The target, a DUF433 domain-containing protein from the Terrabacteria group, poses a problem of mixed chemistry. Its helices and loops set small nonpolar side chains among acids, amides and arginines, so a binder must cover the nonpolar patches without leaving polar groups short of partners. The binder here is a nanobody. All structures are computed, and every verdict on binding comes from a prediction of the interface, not from measurement.

Target sequence: MALTVAPERVPLEPDAHGALRVAGTRIPLDTVIAAFNQGASPEEIALSYPSLELADIYAIIAYYLRHRPTVDAYLEAQDRLAQEARERYGVNETSRQIRERLLARRLAD

Starting nanobody: EVQLVESGGGLVQAGESLRLSCAASGSGFFYKEMGWYRQPPGKQREGVAAISAFRSTTYAESVKGRFAISKANAKNTVYLQMNSLRPEDTAVYYCKVVRFDGDYWGQGTQVTVSS

Computed backbone of the complex, before any changes:
Amino acid sequence: MALTVAPERVPLEPDAHGALRVAGTRIPLDTVIAAFNQGASPEEIALSYPSLELADIYAIIAYYLRHRPTVDAYLEAQDRLAQEARERYGVNETSRQIRERLLARRLAD
Amino acid sequence: EVQLVESGGGLVQAGESLRLSCAASGSGFFYKEMGWYRQPPGKQREGVAAISAFRSTTYAESVKGRFAISKANAKNTVYLQMNSLRPEDTAVYYCKVVRFDGDYWGQGTQVTVSS
Repeated sequence: MALTVAPERVPLEPDAHGALRVAGTRIPLDTVIAAFNQGASPEEIALSYPSLELADIYAIIAYYLRHRPTVDAYLEAQDRLAQEARERYGVNETSRQIRERLLARRLAD
Repeated sequence: EVQLVESGGGLVQAGESLRLSCAASGSGFFYKEMGWYRQPPGKQREGVAAISAFRSTTYAESVKGRFAISKANAKNTVYLQMNSLRPEDTAVYYCKVVRFDGDYWGQGTQVTVSS
């Protein structure tokens, strides 16, 4: 019996803000690619992020290797947005920390 | 477990340079951002410089043009090149690593700049 090879979708889904996550998880695409670029094998990534399926990690890395300029541009754009947000809100870090502590205390009661 | 090892601090004269390094280690260690914070005597800790896993950098206004952050490709090591040091740069410098499971801090290294 001959093997029929159907196309498979890359297991990435946008969140509510349009940022890509590994399908069925809360793990962003940038987490997988950052680990890969830091020298991690798919197996090491799976051990570090148990919610990720090994097959999905391999599929994402294969997609990245074939589409580096496009994925790198996406990741750079996401990184700039995070950098800009950090710069804007970093001035009020102490006030935010106090608010978060008070909120956490209220939930414990 | 993530461990951060800082080095390169010391006593220098104004106008001189120092290079700080921070090596992050631990099984399965992968980061989003590495950077440097400092705490001057009697003041709150403040951000100095950061580099993302995708190599974007952020600098405090007071150090732009004098300090440069960089990353070693083969190791989880970040460097802070501090040039044209001033007495107001005197502080304990802390390495910080950001992961999805939390922030990790080094023990700190003293930098003292005398006039």

Residues are numbered sequentially along each chain, not by an antibody scheme. Each design is built on and compared with the reference, the best design so far, beginning with the starting nanobody.

## Design 1: positions 31 and 32

Phenylalanine in place of Tyr31 and leucine in place of Lys32, both in the binder's CDR1, give a predicted gain. Phe31 keeps the tyrosine's packing and backbone hydrogen bond with target Gln38. Leu32 grazes target Thr31, whereas the lysine has no steady partner. A less polar loop may suit this surface, though the two effects cannot be separated. This design becomes the reference.

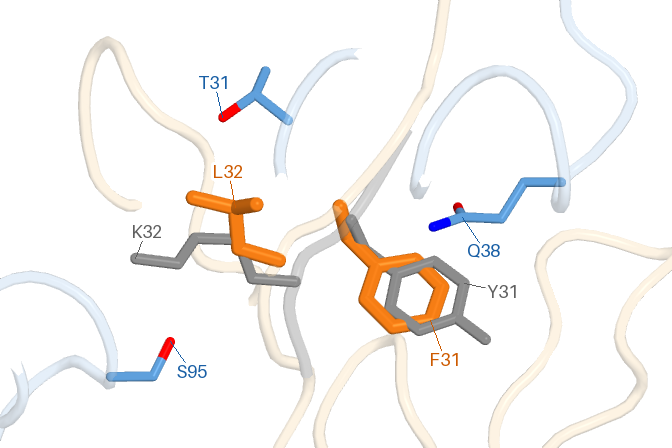
Phenylalanine in place of Tyr31 and leucine in place of Lys32, with old side chains gray, new ones orange and target Thr31, Gln38 and Ser95 blue. Here and below, any dashes link polar atoms that lie close in one sampled model; a bond that most other predictions lack is treated as absent in the text.

## Design 2: positions 31 and 100

Tyrosine in place of Phe31, with aspartate in place of Phe100 in CDR3, brings a large predicted loss. No reliable pose emerges. In the reference, Phe100 lies against target Ile27 and Tyr49, where a short, charged side chain would be a poor substitute. That is the likelier cause, since the starting nanobody accommodates Tyr31.

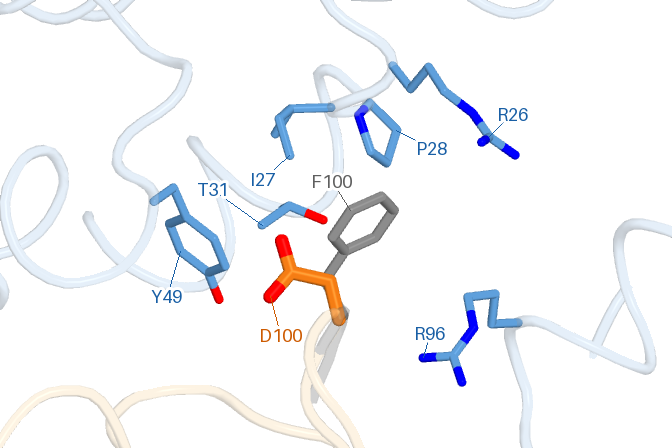
Aspartate in place of Phe100, overlaid on the reference pose near target Ile27, Pro28 and Tyr49.

## Design 3: position 28

Glutamine in place of Gly28 in CDR1 leaves predicted binding about level. The glycine has no lasting contact, while the glutamine rests against target Glu44 and hydrogen-bonds to Ser48. Such polar contacts may only repay the cost of displacing water. The mutation is not kept.

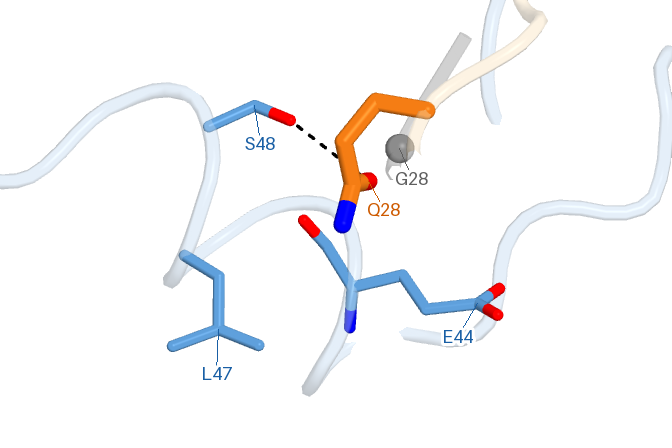
Glutamine in place of Gly28, with target Glu44, Leu47 and Ser48.

## Design 4: positions 30 and 52

A large predicted loss follows from glutamine in place of Phe30 in CDR1 and tyrosine in place of Ser52 in CDR2. The reference uses Phe30 to cover target Ala35 and Ala40, and Ser52 to hydrogen-bond to target Asp79. The variant cannot be placed with confidence. An amide on a nonpolar patch or a ring in a serine's space could each be responsible.

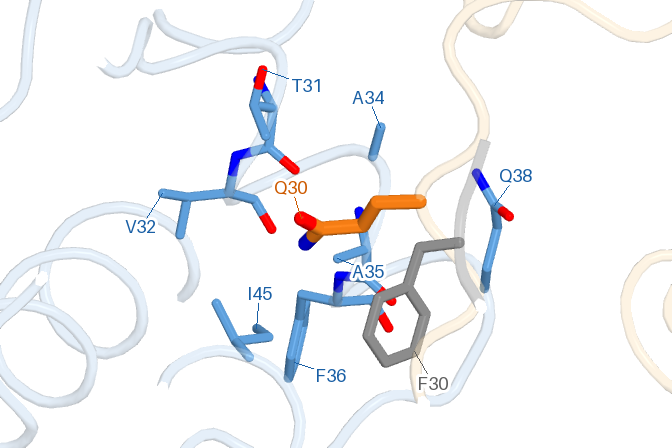
Glutamine in place of Phe30, overlaid on the reference pose near target Ala34, Ala35 and Gln38.

## Design 5: positions 56 and 103

With alanine in place of Ser56 in CDR2 and glutamate in place of Asp103 in CDR3, the result is a predicted loss. Ser56 hydrogen-bonds to target Asp79 and Arg86 and sits against Gln83; alanine merely brushes Asp79. Glu103 skims target Asn92 and Glu93, where the aspartate has no steady contact. The pose shifts, bringing binder Phe54 against target Ile33. The missing hydroxyl is a plausible cause, though not an isolated one.

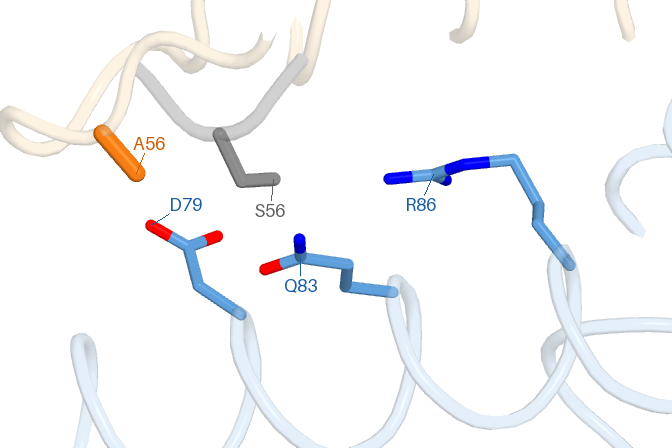
Alanine in place of Ser56, with target Asp79, Gln83 and Arg86.

## Design 6: positions 53 and 98

Histidine in place of Ala53 in CDR2 and leucine in place of Val98 in CDR3 produce a large predicted loss. In the reference, Ala53 lightly touches target Ala34 and Gln38, and Val98 packs against target Thr94. Both replacements are bigger, so crowding could explain the absence of a dependable pose.

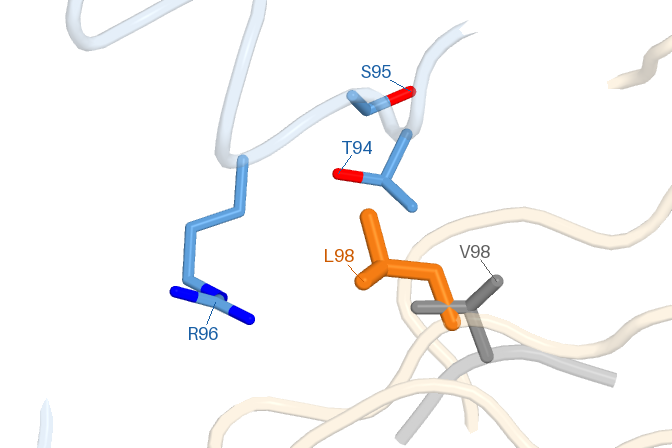
Leucine in place of Val98, with target Thr94, Ser95 and Arg96.

## Design 7: positions 53 and 58

Leucine in place of Ala53, paired with tyrosine in place of Thr58 in CDR2, gives a large predicted loss. The pose is again uncertain. Thr58 normally hydrogen-bonds to target Arg86 and lies against it and Val91, a fit that a ring may disrupt. Both larger residues at position 53 accompany heavy losses, hinting at little room there, but neither is tested alone.

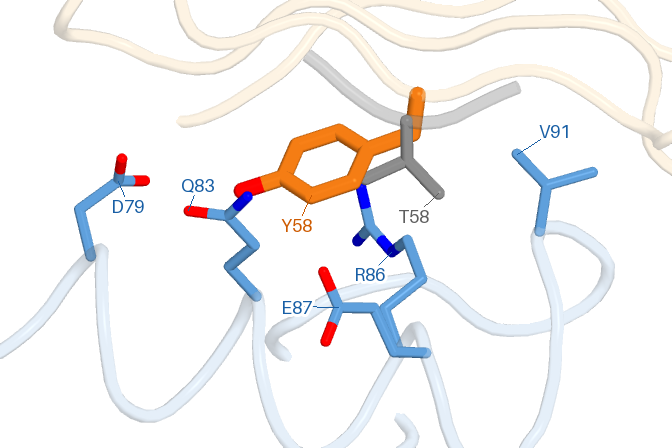
Tyrosine in place of Thr58, with target Gln83, Arg86, Glu87 and Val91.

## Design 8: positions 31 and 32

Tyrosine in place of Phe31 and arginine in place of Leu32 lead to a predicted loss. The contacts do not explain it: position 31 still holds target Gln38, and position 32 still grazes target Thr31. The pair restores the starting hydroxyl and positive charge, however, so it supports the inference that a less polar loop is preferred.

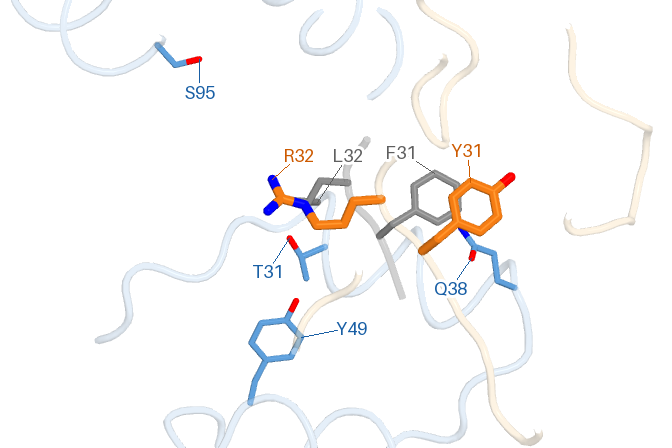
Tyrosine in place of Phe31 and arginine in place of Leu32, with target Thr31, Gln38, Tyr49 and Ser95.

## Design 9: positions 32 and 99

A predicted loss accompanies phenylalanine in place of Leu32 and phenylalanine in place of Arg99 in CDR3. Phe32 meets target Thr31 more fully than leucine does, and Phe99 brushes target Tyr49, whereas the arginine has no steady partner. Meanwhile, binder Ser56 loses its backbone hydrogen bond to target Asp79. Extra bulk in these loops may disturb the fit of CDR2.

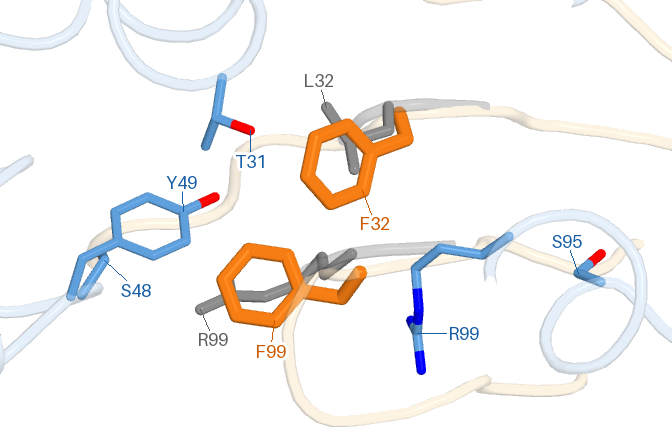
Phenylalanine in place of both Leu32 and Arg99, with target Thr31, Ser48 and Tyr49.

## Design 10: positions 28 and 58

Threonine in place of Gly28 and valine in place of Thr58 make no appreciable predicted difference. Thr28 just reaches target Glu44 and Ser48. Valine, shaped like threonine, preserves the packing on target Arg86 and Val91 but gives up the hydrogen bond, while binder Tyr37 gains one to the backbone of target Asn92. Shape may matter more than the hydroxyl at position 58. The reference stands.

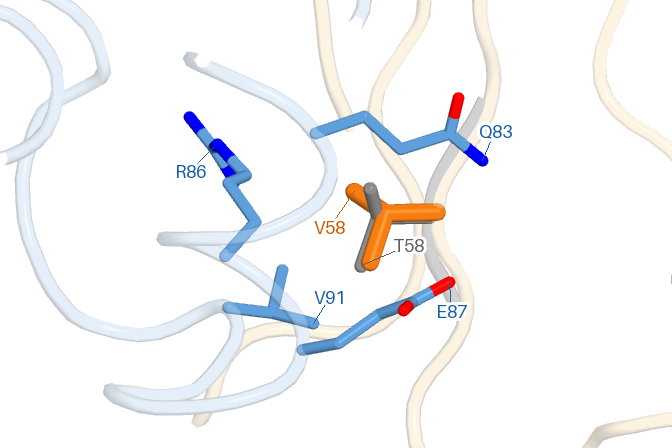
Valine in place of Thr58, with target Gln83, Arg86, Glu87 and Val91.

## Design 11: positions 56 and 100

Lysine in place of Ser56 and tryptophan in place of Phe100 incur a large predicted loss. No trustworthy pose is found. Lysine would put a long, positive side chain where serine bonds to target Asp79 and Arg86, and tryptophan may overfill the space by target Ile27 and Tyr49. Either could be responsible.

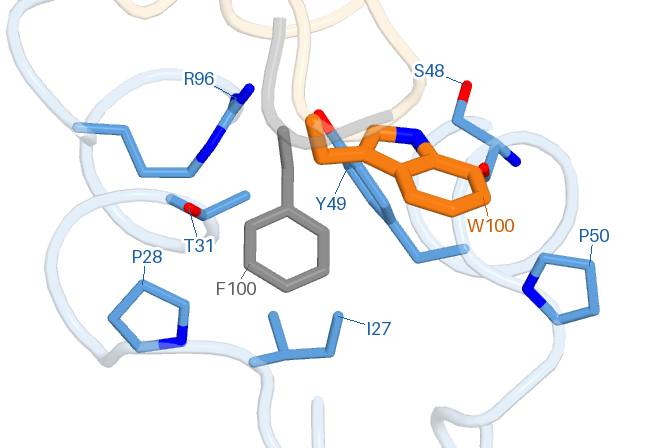
Tryptophan in place of Phe100, overlaid on the reference pose near target Ile27, Pro28 and Tyr49.

## Design 12: positions 54 and 57

Predicted binding is essentially unchanged by tyrosine in place of Phe54 and asparagine in place of Thr57, both in CDR2. Tyr54 retains the packing on target Asp30, Ala34, Leu75 and Asp79 and adds hydrogen bonds to the backbone of the first two. Asn57 lacks the threonine's backbone bond to target Gln83.

As the pose shifts, binder Leu32 meets target Asp30, and binder Arg55 forms a salt bridge with Asp79, but Ser56 lets go of Asp79 and Gln83. These changes appear to cancel, and neither mutation is kept.

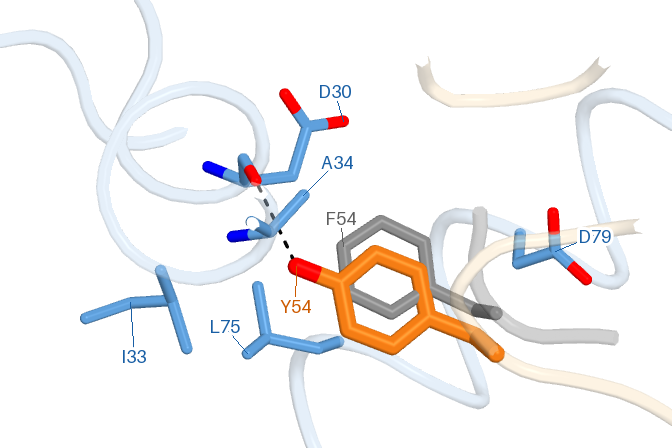
Tyrosine in place of Phe54, with target Asp30, Ala34, Leu75 and Asp79.

## Design 13: positions 32 and 103

Phenylalanine in place of Leu32, with tyrosine in place of Asp103, results in a large predicted loss. The binder has no well-supported pose. The old residues contribute little beyond a light touch from Leu32 on target Thr31, so lost contacts are no explanation. Design 9 retains a pose with Phe32, which casts suspicion on Tyr103 or on the combination.

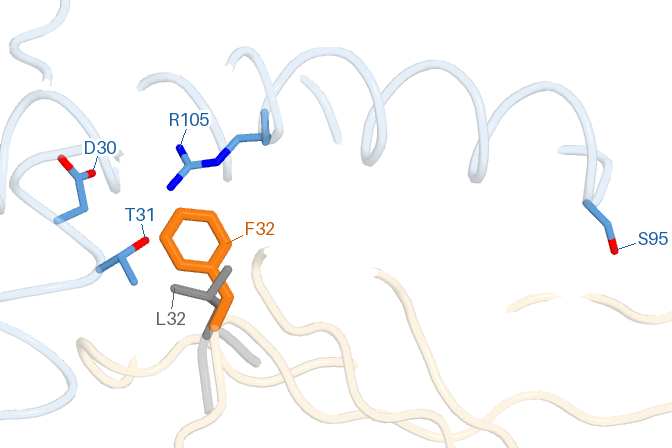
Phenylalanine in place of Leu32, with target Asp30, Thr31 and Ser95.

## Design 14: positions 30 and 52

For leucine in place of Phe30 and isoleucine in place of Ser52, the predicted loss is large. The placement is again unreliable. Leucine is nonpolar but offers target Ala35 and Ala40 no flat ring, and isoleucine cannot supply the serine's hydrogen bond to target Asp79. As in design 4, the two positions change together, so their effects remain entangled.

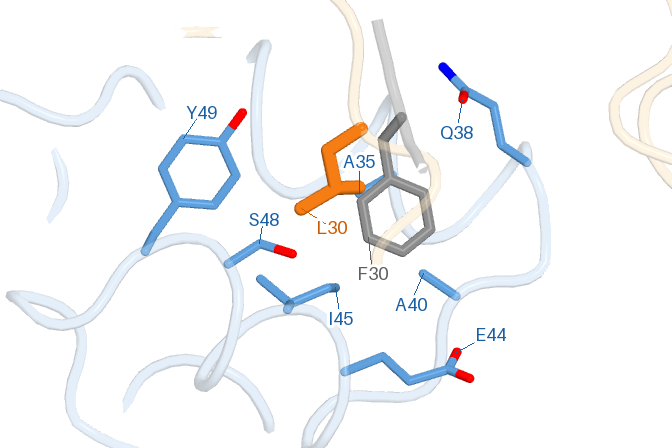
Leucine in place of Phe30, with target Ala35, Gln38, Ala40 and Tyr49.

## Design 15: position 55

Glycine in place of Arg55 in CDR2 yields a predicted gain. Both residues only skim target Asp79, so contacts do not account for it. Glycine permits backbone angles that other residues resist and may ease the turn between binder Phe54 and Ser56. This design becomes the reference.

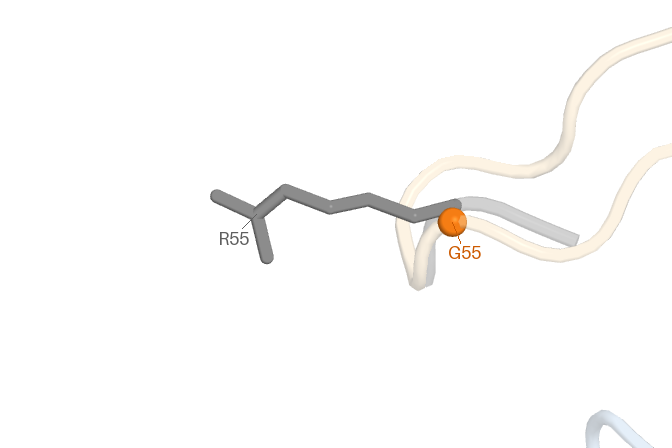
Glycine in place of Arg55, with no target residue close enough to be drawn.

## Design 16: positions 96 and 101

Tyrosine in place of Lys96 and glutamate in place of Asp101, both in CDR3, deliver a predicted gain. The lysine only grazes target Thr94, whereas Tyr96 packs against it and hydrogen-bonds to target Arg86. Glu101, one carbon longer than the unengaged aspartate, hydrogen-bonds to target Tyr49. Better reach may help at both positions, though neither is tested alone.

Elsewhere, binder Phe30 trades target Ala40 and Ser48 for Thr31, binder Val98 meets target Arg96, and binder Tyr37 moves its hydrogen bond from the backbone of target Val91 to that of Asn92. Both mutations are kept.

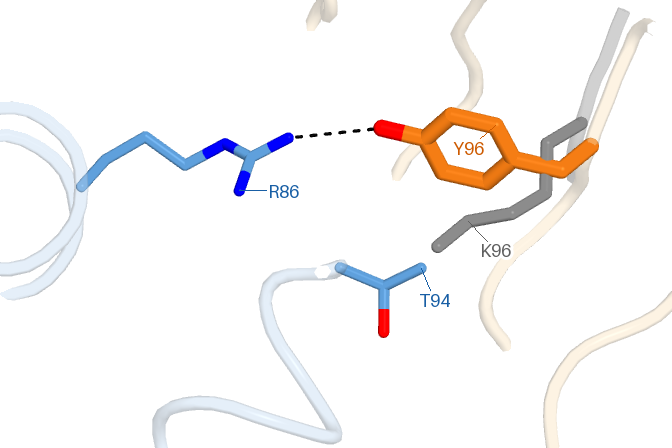
Tyrosine in place of Lys96, with target Arg86 and Thr94.

## What the target favors

Design 16 is the best overall, with a confidently modelled interface and a large predicted gain over the start. It carries the new residues Phe31, Leu32, Gly55, Tyr96 and Glu101.

Final nanobody: EVQLVESGGGLVQAGESLRLSCAASGSGFFFLEMGWYRQPPGKQREGVAAISAFGSTTYAESVKGRFAISKANAKNTVYLQMNSLRPEDTAVYYCYVVRFEGDYWGQGTQVTVSS

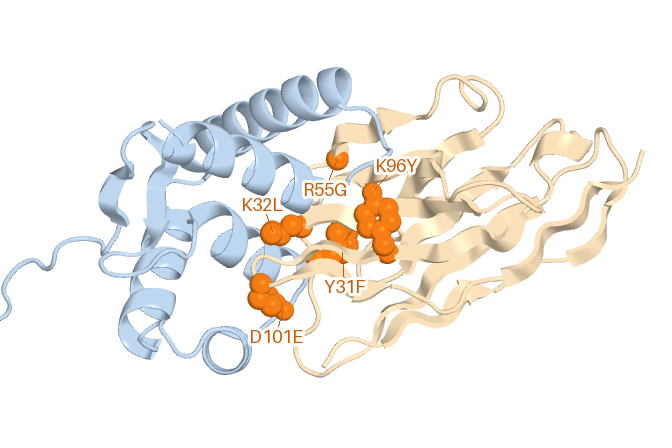
The final complex, with the target pale blue, the binder pale orange and side chains that differ from the start as orange spheres.

The predictions favor aromatic rings at the binder's main packing positions: Phe30 against target Thr31, Ala35, Gln38 and Tyr49; Phe31 against Gln38; phenylalanine or tyrosine at 54 against Ala34 and Leu75; and Phe100 against Ile27, Pro28 and Tyr49. Leucine is the preferred companion at 32.

The target's polar helix appears to want small partners, with serines at 52 and 56 for Asp79 and threonine or valine at 58 beside Arg86. Glycine is favored at 55. Binder Glu33 forms a salt bridge with target Arg86, while Tyr96 and Glu101 add hydrogen bonds. Target residues 92 to 96 are held by binder Tyr37, Val98, Asp103 and Trp105, among others.

On evidence mostly from paired mutations, the predictions discourage extra bulk at binder positions 52, 53, 56, 58, 98 and 103, replacement of Phe30 or Phe100, and a return to tyrosine at 31 with a positive charge at 32. Added contacts alone, as at position 28, need not bring a predicted gain.